# Side-chain chemistry at a nanobody interface with CutA

The divalent-cation tolerance protein CutA, from an unclassified Polaromonas, presents a surface on which aromatic and aliphatic side chains lie among charges and exposed backbone groups. A binder must cover the nonpolar parts while compensating each polar group for the water it displaces. Here the binder is a nanobody (VHH). All structures and effects on binding are model predictions, and none has been measured.

Target sequence: METSNDFCLLMTSVDSEAAAQALAGGMVEAGLAACVQVVPTTSFYVWKGDSRREAEYLLLAKTRTARVPALEDFIRAHHPYEIPELLQLPVAAGSVGYLAWLREGTRAAPLPPAPVQE

Starting nanobody: EVQLVESGGGVVQPGGSLRLSCAASGFTFSSKNMYWYRQAAGIERELIASISSTGKTAYVDSVKGRFTISRDNSENTMYLQMNSLRAEDTGLYYCATPAERSTRGDKVWGQGTLVTVSS

Modelled complex:
């Protein structure tokens, strides 16, 4: 295990599988995350006094801390919620090979990739 | 108070057309994404079309090419033009927008307008 401040997870959630797959694929294709895991989940919360239980999809984006500003911009532009969940969890340590892989998959770029493919 | 009121539903034969309207009040319409959902008997509401605050549209495959969503920000109204209607399009049609201050998929809904496609 190596300690580092350079890596984090970014958490967000959506209420449809199609939206989750579109977000996850877009983050990886743009080099904003090396891996995005999509986990079916059930969210319990209170809304306007009512207890809610909703099926959602949790996204865990594994990335470098330096990519978070661009990743936040991407999520704000494409996320369907009015106030999307957007939480950064620092990675305290990771295995050498995995952290090297994370770095290679998220190398900093001067500009974000173009959103449109030919 | 946020209100959405659908209208324009009715009975139509297969291959026919209808235009639905969603009149909005109680919020800044031009800044909100808007959605059309439909609900057939015994089925959960399904998203069928969306239009962003900037006019970007999206459709599910079953209506693509037949339905057109649009908005008129000066009239605070969203529309759904439905062409080439089929029996499977029968259902209650709702407009929706994301609820203010919601951190999840909570929406404000209209009461719906009924579309019946029958031969």
């Amino acid at each position: 295990m190596e300690t580092s401040n350079d890596f984090c997870l970014l958490m967000t959630s959506v209420d449809s599988e199609a939206a989750a797959q579109a977000l996850a694929g877009g983050m990886v294709e743009a080099g904003l995350a090396a891996c995005v895991q999509v986990v079916p989940t059930t969210s319990f919360y209170v809304w306007k006094g009512d207890s809610r239980r909703e099926a959602e999809y949790l996204l865990l984006a594994k990335t470098r801390t330096a990519r978070v500003p661009a990743l936040e911009d991407f999520i704000r532009a494409h996320h369907p919620y009015e106030i999307p969940e957007l939480l950064q969890l620092p990675v305290a340590a990771g295995s050498v090979g995995y952290l090297a892989w994370l770095r290679e998959g998220t190398r900093a770029a001067p500009l974000p990739p173009a959103p449109v493919q030919e | 108070e946020v209100q959405l009121v659908e209208s324009g539903g009715g009975v139509v034969q297969p291959g026919g057309s209808l235009r639905l309207s969603c009149a909005a009040s109680g919020f800044t319409f031009s800044s909100k994404n808007m959605y059309w959902y439909r609900q057939a008997a015994g089925i959960e509401r399904e998203l069928i079309a969306s239009i962003s605050s900037t006019g970007k549209t999206a459709y599910v495959d079953s209506v693509k090419g037949r339905f057109t969503i649009s908005r008129d920000n000066s009239e605070n109204t969203m529309y759904l033009q439905m062409n080439s209607l089929r029996a499977e399009d029968t259902g209650l049609y709702y407009c929706a927008t994301p609820a203010e201050r919601s951190t999840r998929g909570d929406k404000v809904w209209g009461q719906g307008t009924l579309v019946t496609v029958s031969s």

Residues are numbered sequentially along each chain, without an antibody numbering scheme. Each mutant is made from and compared with the baseline, the best design so far.

The starting nanobody engages mainly through CDR3, which meets target Tyr45, Trp47, Tyr81, Ile83 and nearby charges. In CDR1, Lys32 forms a salt bridge with target Glu82.

## 1. Ser102Thr

The Ser102Thr mutant is predicted to bind worse. In the baseline, CDR3 Ser102 rests against target Trp47 and shares a backbone hydrogen bond with target Ile83. Threonine's extra methyl group may crowd this close approach, although the mutant has no reliable pose to confirm it.

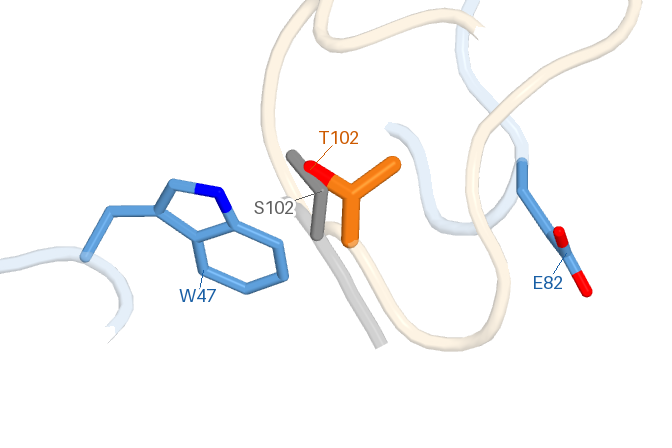
Ser102Thr, with the old side chain in gray, the new one in orange, and target Trp47 and Glu82 in blue. These views use one predicted model apiece and draw its polar contacts as dashes; the text goes by what most predictions agree on, which may be fewer bonds.

## 2. Arg101Glu, Thr103Val and Arg104Gly

Computed against the baseline, Arg101Glu with Thr103Val and Arg104Gly is negative for binding. In the original CDR3, Arg101 only grazes the target, Thr103 lies against target Ile83, and Arg104 forms salt bridges with target Glu56 and Glu85. The mutant cannot be placed with confidence. Losing positive charge beside these acids is a plausible cause, but the mutations are not separated here.

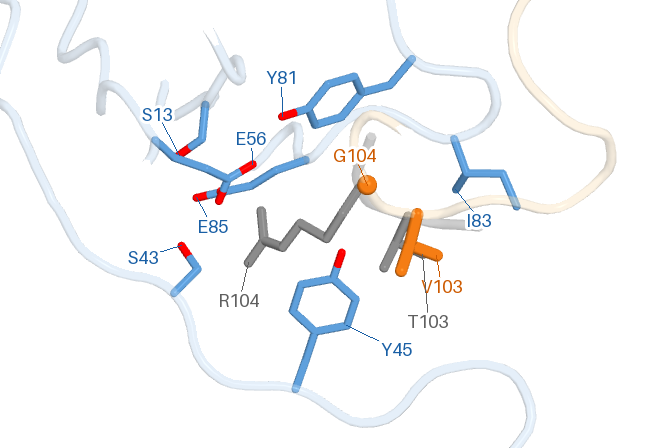
Arg104Gly and Thr103Val near target Tyr45, Glu56, Tyr81, Ile83 and Glu85.

## 3. Arg104Gly

With Arg104Gly alone in place, predicted binding falls. Besides forming salt bridges, the arginine lies against target Tyr45 and Tyr81. Glycine offers neither charge nor side-chain surface and may loosen the loop, any of which could explain why no dependable pose emerges.

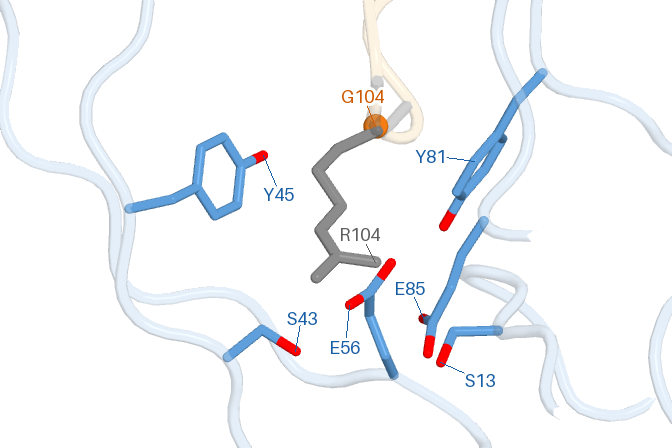
Arg104Gly among target Tyr45, Glu56, Tyr81 and Glu85.

## 4. Glu100Asp

Glu100Asp amounts to a downgrade in predicted binding. CDR3 Glu100 only brushes target Trp47, and aspartate keeps its charge on a shorter side chain. The mutant's placement is uncertain, and the contacts do not explain the loss.

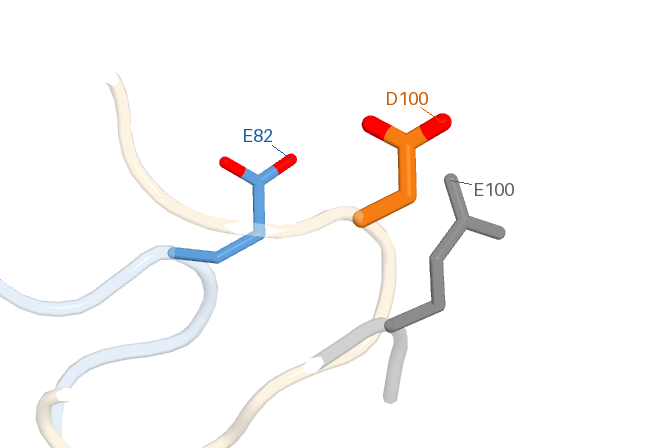
Glu100Asp beside target Glu82.

## 5. Arg101Glu, Thr103Phe and Asp106Gly

For the mutant combining Arg101Glu, Thr103Phe and Asp106Gly, the modelled interface is weaker. Baseline Asp106, in CDR3, hydrogen-bonds to target Tyr45 and pairs with target Arg52. Glycine removes that carboxylate, while the other mutations reverse a charge and add bulk where the loop met target Ile83. No convincing pose results, and the cost cannot be apportioned.

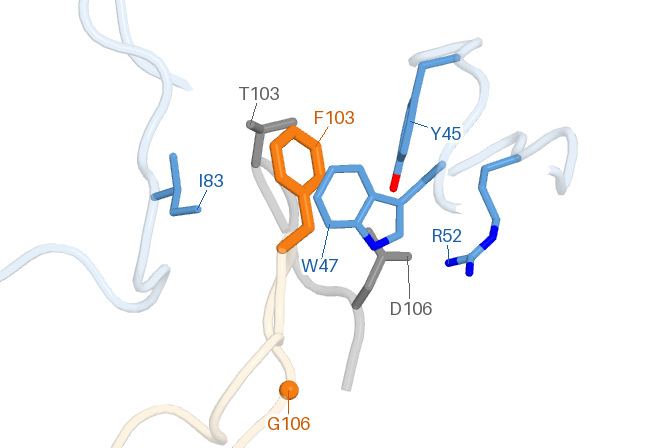
Thr103Phe and Asp106Gly near target Tyr45, Trp47, Arg52 and Ile83.

## 6. Ser102Tyr

Relative to the baseline, the computed effect of Ser102Tyr on binding is negative. An aromatic ring could in principle stack with target Trp47, yet the mutant finds no well-defined position. Since threonine also fares worse, binder position 102 may need to stay small for its backbone to reach target Ile83.

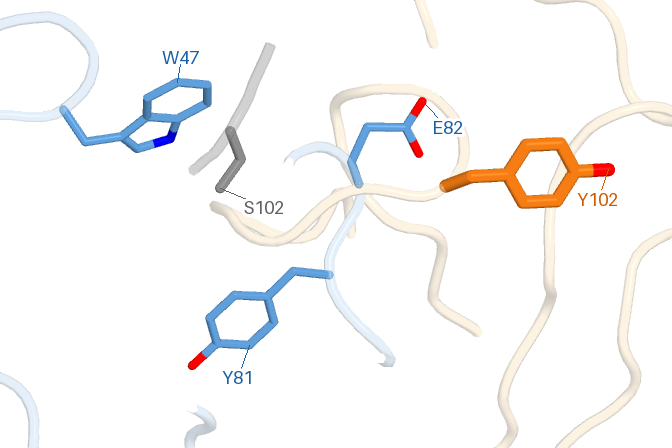
Ser102Tyr laid onto the earlier design's pose, with target Trp47, Tyr81 and Glu82.

## 7. Glu100Arg, Arg104Gly and Asp106Glu

With Glu100Arg, Arg104Gly and Asp106Glu in place, expected binding drops. The CDR3 acid that paired with target Arg52 is lengthened, a peripheral charge is reversed, and the pose becomes uncertain. Arg104Gly is unfavorable alone, so this result says little about its companions.

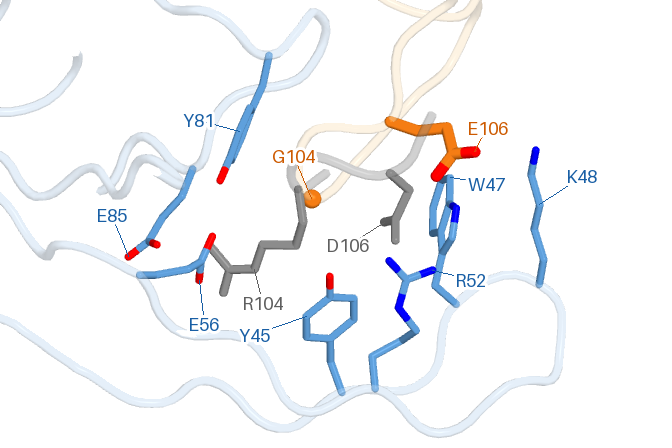
Arg104Gly and Asp106Glu near target Tyr45, Trp47, Arg52, Glu56 and Glu85.

## 8. Asp106Gly

Asp106Gly by itself is a predicted downgrade to binding. The aspartate nestles against target Tyr45 and Trp47 while offsetting the charge of target Arg52. With glycine the model settles on no clear arrangement, suggesting that this side chain helps hold the starting loop in place.

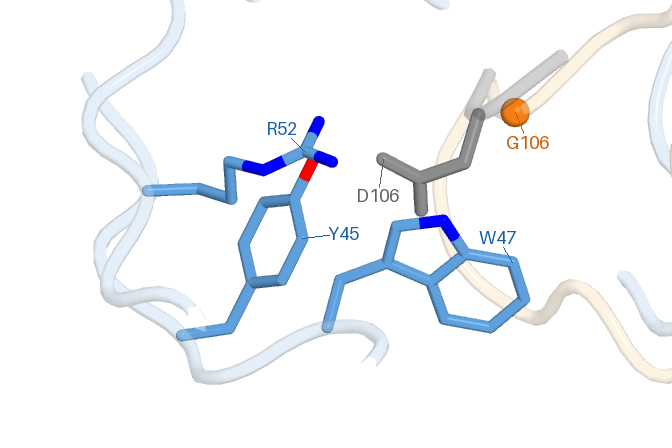
Asp106Gly beside target Tyr45, Trp47 and Arg52.

## 9. Thr103Val

The Thr103Val mutant is expected to bind worse. Valine has nearly the shape of threonine and should suit the neighboring target Ile83, yet the pose is no longer reliable. The hydroxyl may support the loop's conformation, but the interface contacts offer no explanation.

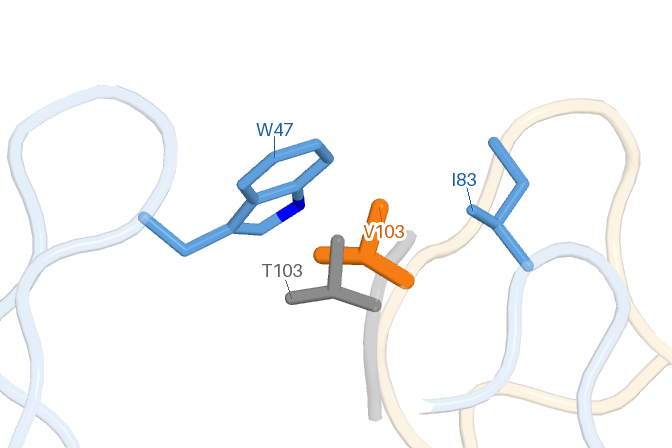
Thr103Val beside target Trp47 and Ile83.

## 10. Arg101Ser, Thr103Leu and Arg104Tyr

Computed against the baseline, Arg101Ser with Thr103Leu and Arg104Tyr is unfavorable for binding. Tyrosine retains bulk at binder position 104 but cannot form salt bridges with target Glu56 and Glu85. That may contribute, though the accompanying mutations and an unresolved pose leave the cause open. The starting design remains the baseline.

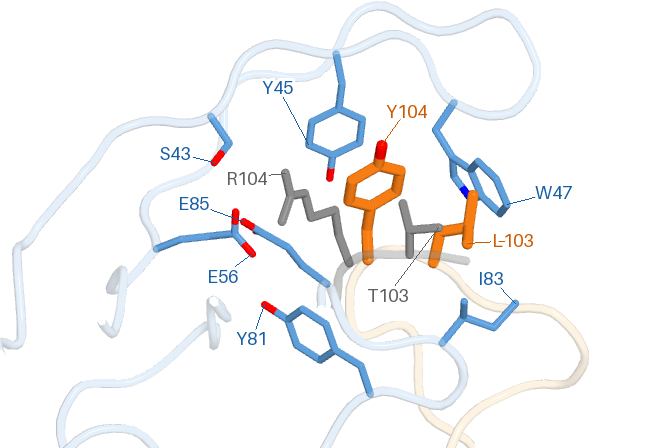
Arg104Tyr and Thr103Leu near target Tyr45, Glu56, Tyr81, Ile83 and Glu85.

## 11. Ala58Leu, Ala99Leu and Lys107Arg

With Ala58Leu, Ala99Leu and Lys107Arg in place, predicted binding rises sharply. In CDR2, Ala58 has no steady partner, whereas leucine reaches Ala22, Leu23 and His78 on the target's helices. In CDR3, Arg107 turns a glancing contact with target Asp15 into a salt bridge. Leu99 gives up alanine's contact with target Trp47 and only skims target Glu82.

The pose shifts, and binder Asn33 and Tyr35 gain hydrogen bonds to the backbones of target Arg76 and His79, respectively. Binder Arg104 loses its salt bridge with target Glu85, and binder Asp106 leaves target Tyr45. The gain plausibly reflects new nonpolar burial and a footprint extending well beyond CDR3, although this mutant isolates no single cause. All three mutations enter the baseline.

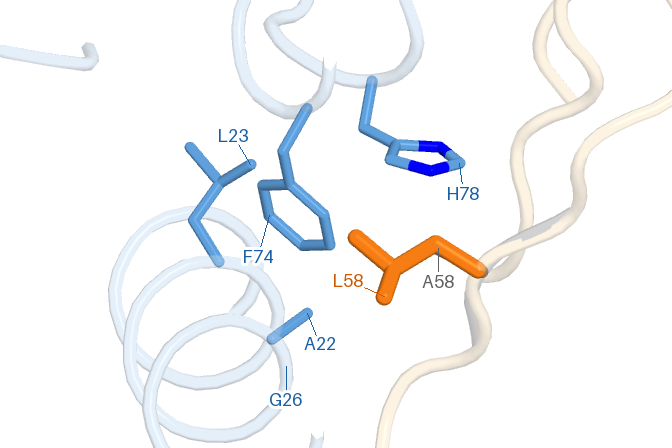
Ala58Leu, with the old binder laid onto the new pose, near target Ala22, Leu23, Phe74 and His78.

## 12. Tyr35Phe

Tyr35Phe represents an upgrade to predicted binding. This CDR1 residue loses its hydrogen bond to the backbone of target His79, but the ring stays against target His79 and Pro80 and now also meets His78. Elsewhere, binder Val60 parts from target Ala18. The hydroxyl may cost more in dehydration or ring placement than its bond repays. Phe35 is carried forward.

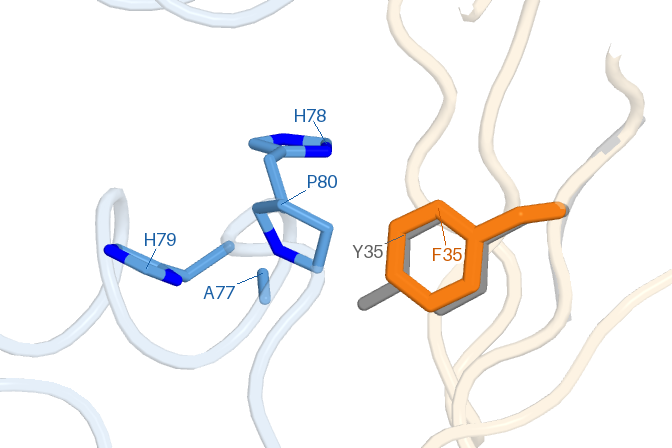
Tyr35Phe beside target Ala77, His78, His79 and Pro80.

## 13. Arg101Gly, Thr103His and Arg104Tyr

The mutant carrying Arg101Gly, Thr103His and Arg104Tyr is predicted to bind about as well as the baseline. Binder position 101 stays marginal, and His103 preserves the contact with target Ile83. Arg104 now rests only on target Tyr45, and tyrosine extends that contact to target Glu56 and Tyr81. In the shifted pose the arginine has no salt bridges to lose, which may explain the contrast with mutant 10. These mutations are not retained.

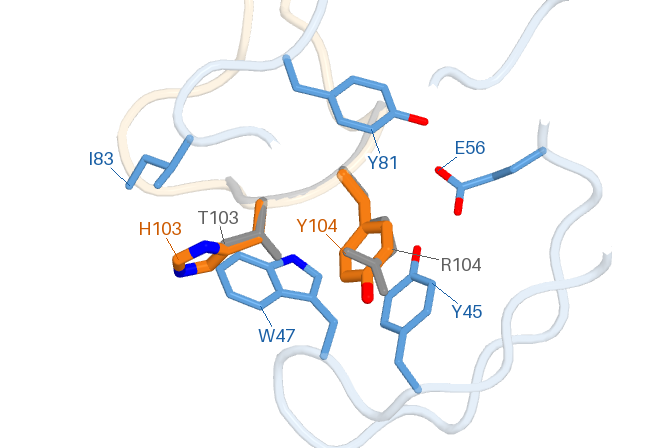
Arg104Tyr and Thr103His near target Tyr45, Trp47, Glu56, Tyr81 and Ile83.

## 14. Asn33Trp

Computed against the baseline, Asn33Trp is strongly negative for binding. CDR1 Asn33 hydrogen-bonds to the backbone of target Arg76 and Ala77. Tryptophan instead covers target His78, His79 and Pro80 and bonds to the His79 backbone.

The pose moves: binder Leu99 gains target Trp47, but binder Phe35 loses both histidines and framework Leu47 loses target Ala19. The indole appears to compete for a surface that Phe35 already serves.

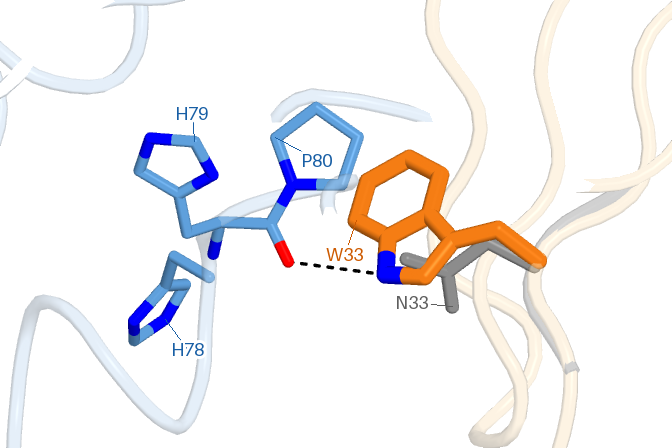
Asn33Trp, with the old binder laid onto the new pose, near target His78, His79 and Pro80.

## 15. Leu58Ala

With Leu58Ala in place, modelled binding falls steeply. Baseline Leu58 spans target Ala22, Leu23, Phe74 and His78, of which alanine reaches only His78. Binder Ser50 also loses its hydrogen bond to that histidine. Binder Glu100 no longer sits close to the like-charged target Glu82, but any relief is apparently outweighed. This reversion isolates position 58 and supports nonpolar burial there as a major contribution.

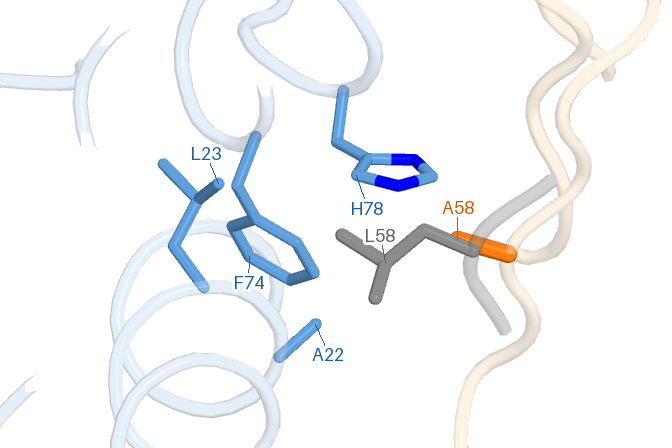
Leu58Ala facing target Ala22, Leu23, Phe74 and His78.

## 16. Phe35Tyr, Lys56His and Arg104Trp

Together, Phe35Tyr, Lys56His and Arg104Trp are a downgrade to expected binding. Tyr35 regains its bond to the target His79 backbone, and CDR2 His56, like lysine, hardly reaches target His78. Trp104 spreads across target Tyr45, Trp47 and Glu56, while binder Glu46 meets target Ala18. Added contacts thus need not mean improvement. Mutant 12 suggests that the restored hydroxyl contributes to the loss, but the other effects are unresolved.

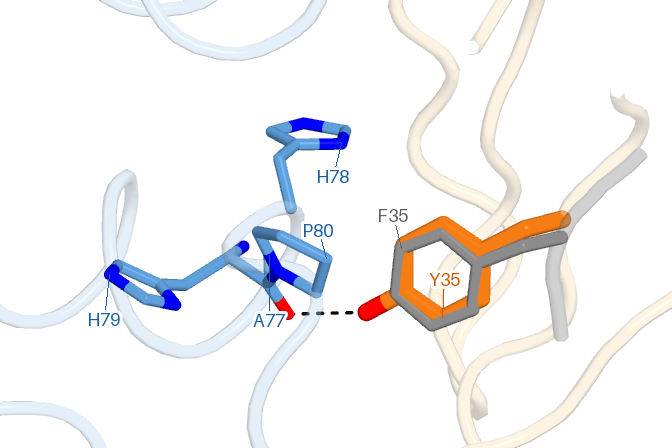
Phe35Tyr beside target Ala77, His78, His79 and Pro80.

## 17. Ser50His

For the Ser50His mutant, predicted binding is far worse. Histidine keeps this CDR2 position's hydrogen bond to target His78 and also presses against that residue. Nearby, however, binder Asn33 loses its bond to target Ala77, and binder Phe35 and Leu58 separate from target His78 and Leu23, respectively. The larger side chain probably acts as a wedge.

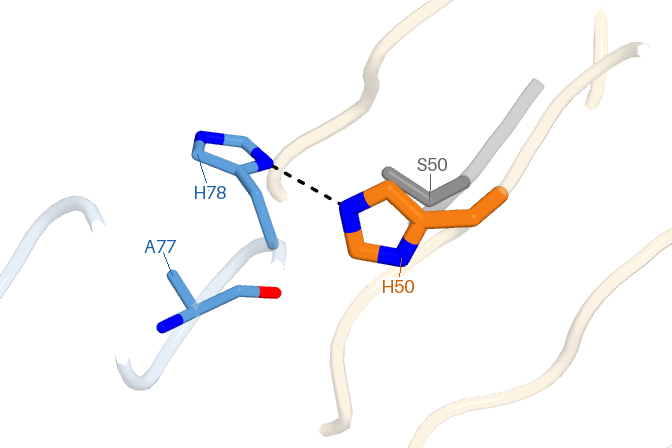
Ser50His beside target Ala77 and His78.

## 18. Ser52Val, Thr103Ile and Asp106Leu

Relative to the baseline, the computed effect of Ser52Val, Thr103Ile and Asp106Leu on binding is strongly negative. CDR2 Ser52 sits against target Ala77 and CDR3 Thr103 against target Ile83, while binder Asp106 now hydrogen-bonds to target Trp47 and still pairs with target Arg52. Making all three nonpolar leaves no credible pose. The lost carboxylate is a reasonable suspect given mutant 8, but it is not isolated here.

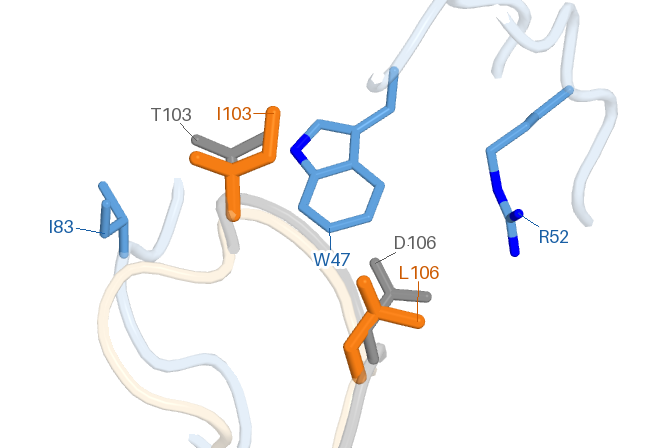
Thr103Ile and Asp106Leu near target Trp47, Arg52 and Ile83.

## 19. Leu58Phe

With Leu58Phe in place, predicted binding drops sharply. The ring reaches target Ala22, Phe74 and His78 but misses Leu23. Binder Phe35 and Ser50 both lose their hold on target His78, although binder Arg104 gains contact with target Tyr81. Since alanine also fares badly, this patch seems to select for leucine's size and branched shape beyond hydrophobicity alone.

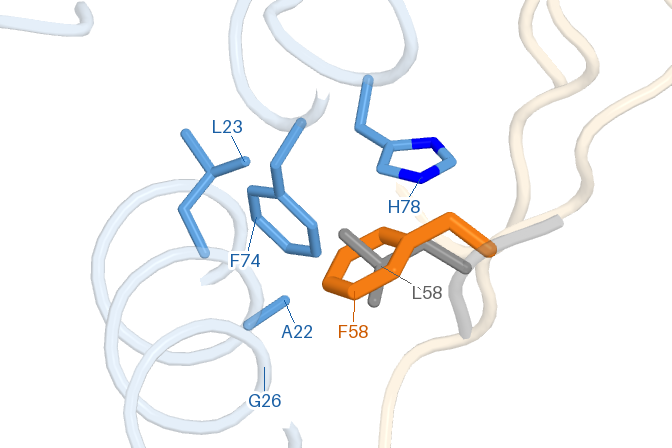
Leu58Phe facing target Ala22, Leu23, Gly26, Phe74 and His78.

## What the target asks of a binder

The best design is mutant 12, which carries Tyr35Phe, Ala58Leu, Ala99Leu and Lys107Arg. Its interface is modelled with confidence, and it is predicted to bind far better than the starting nanobody.

Final sequence: EVQLVESGGGVVQPGGSLRLSCAASGFTFSSKNMFWYRQAAGIERELIASISSTGKTLYVDSVKGRFTISRDNSENTMYLQMNSLRAEDTGLYYCATPLERSTRGDRVWGQGTLVTVSS

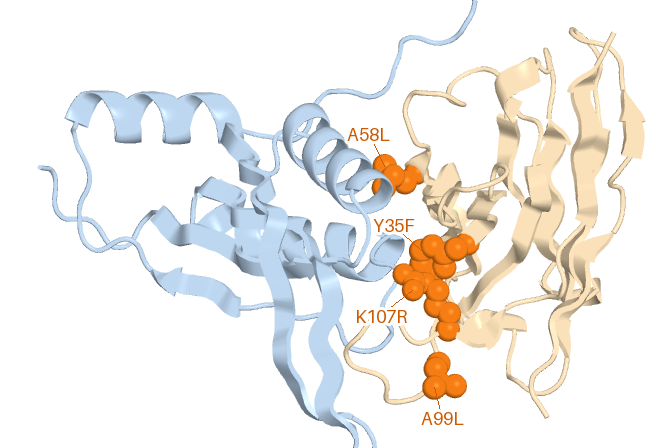
The final complex, with the target in pale blue, the binder in pale orange, and side chains that differ from the start as orange spheres.

The predictions favor a close fit around target His78 and the adjoining helices. On the binder, this means a branched aliphatic leucine at 58, an aromatic ring without a hydroxyl at 35, and compact hydrogen-bonding residues at 33 and 50.

The favored design also pairs charges, joining binder Lys32, Lys64, Asp106 and Arg107 to target Glu82, Glu29, Arg52 and Asp15, respectively. Of these, only Asp106 is tested alone, in the starting pose. That pose also prefers a small serine at binder position 102, whose backbone bond to target Ile83 persists in the final complex. Binder Thr103 and Arg104 are sensitive while CDR3 carries the interface, but appear more tolerant once the helices are engaged.

The predictions argue against enlarging binder positions 33, 50 or 102, shrinking Leu58 or making it aromatic, and removing the acid at 106. Around target His78 especially, they favor side chains that fit without displacing their neighbors.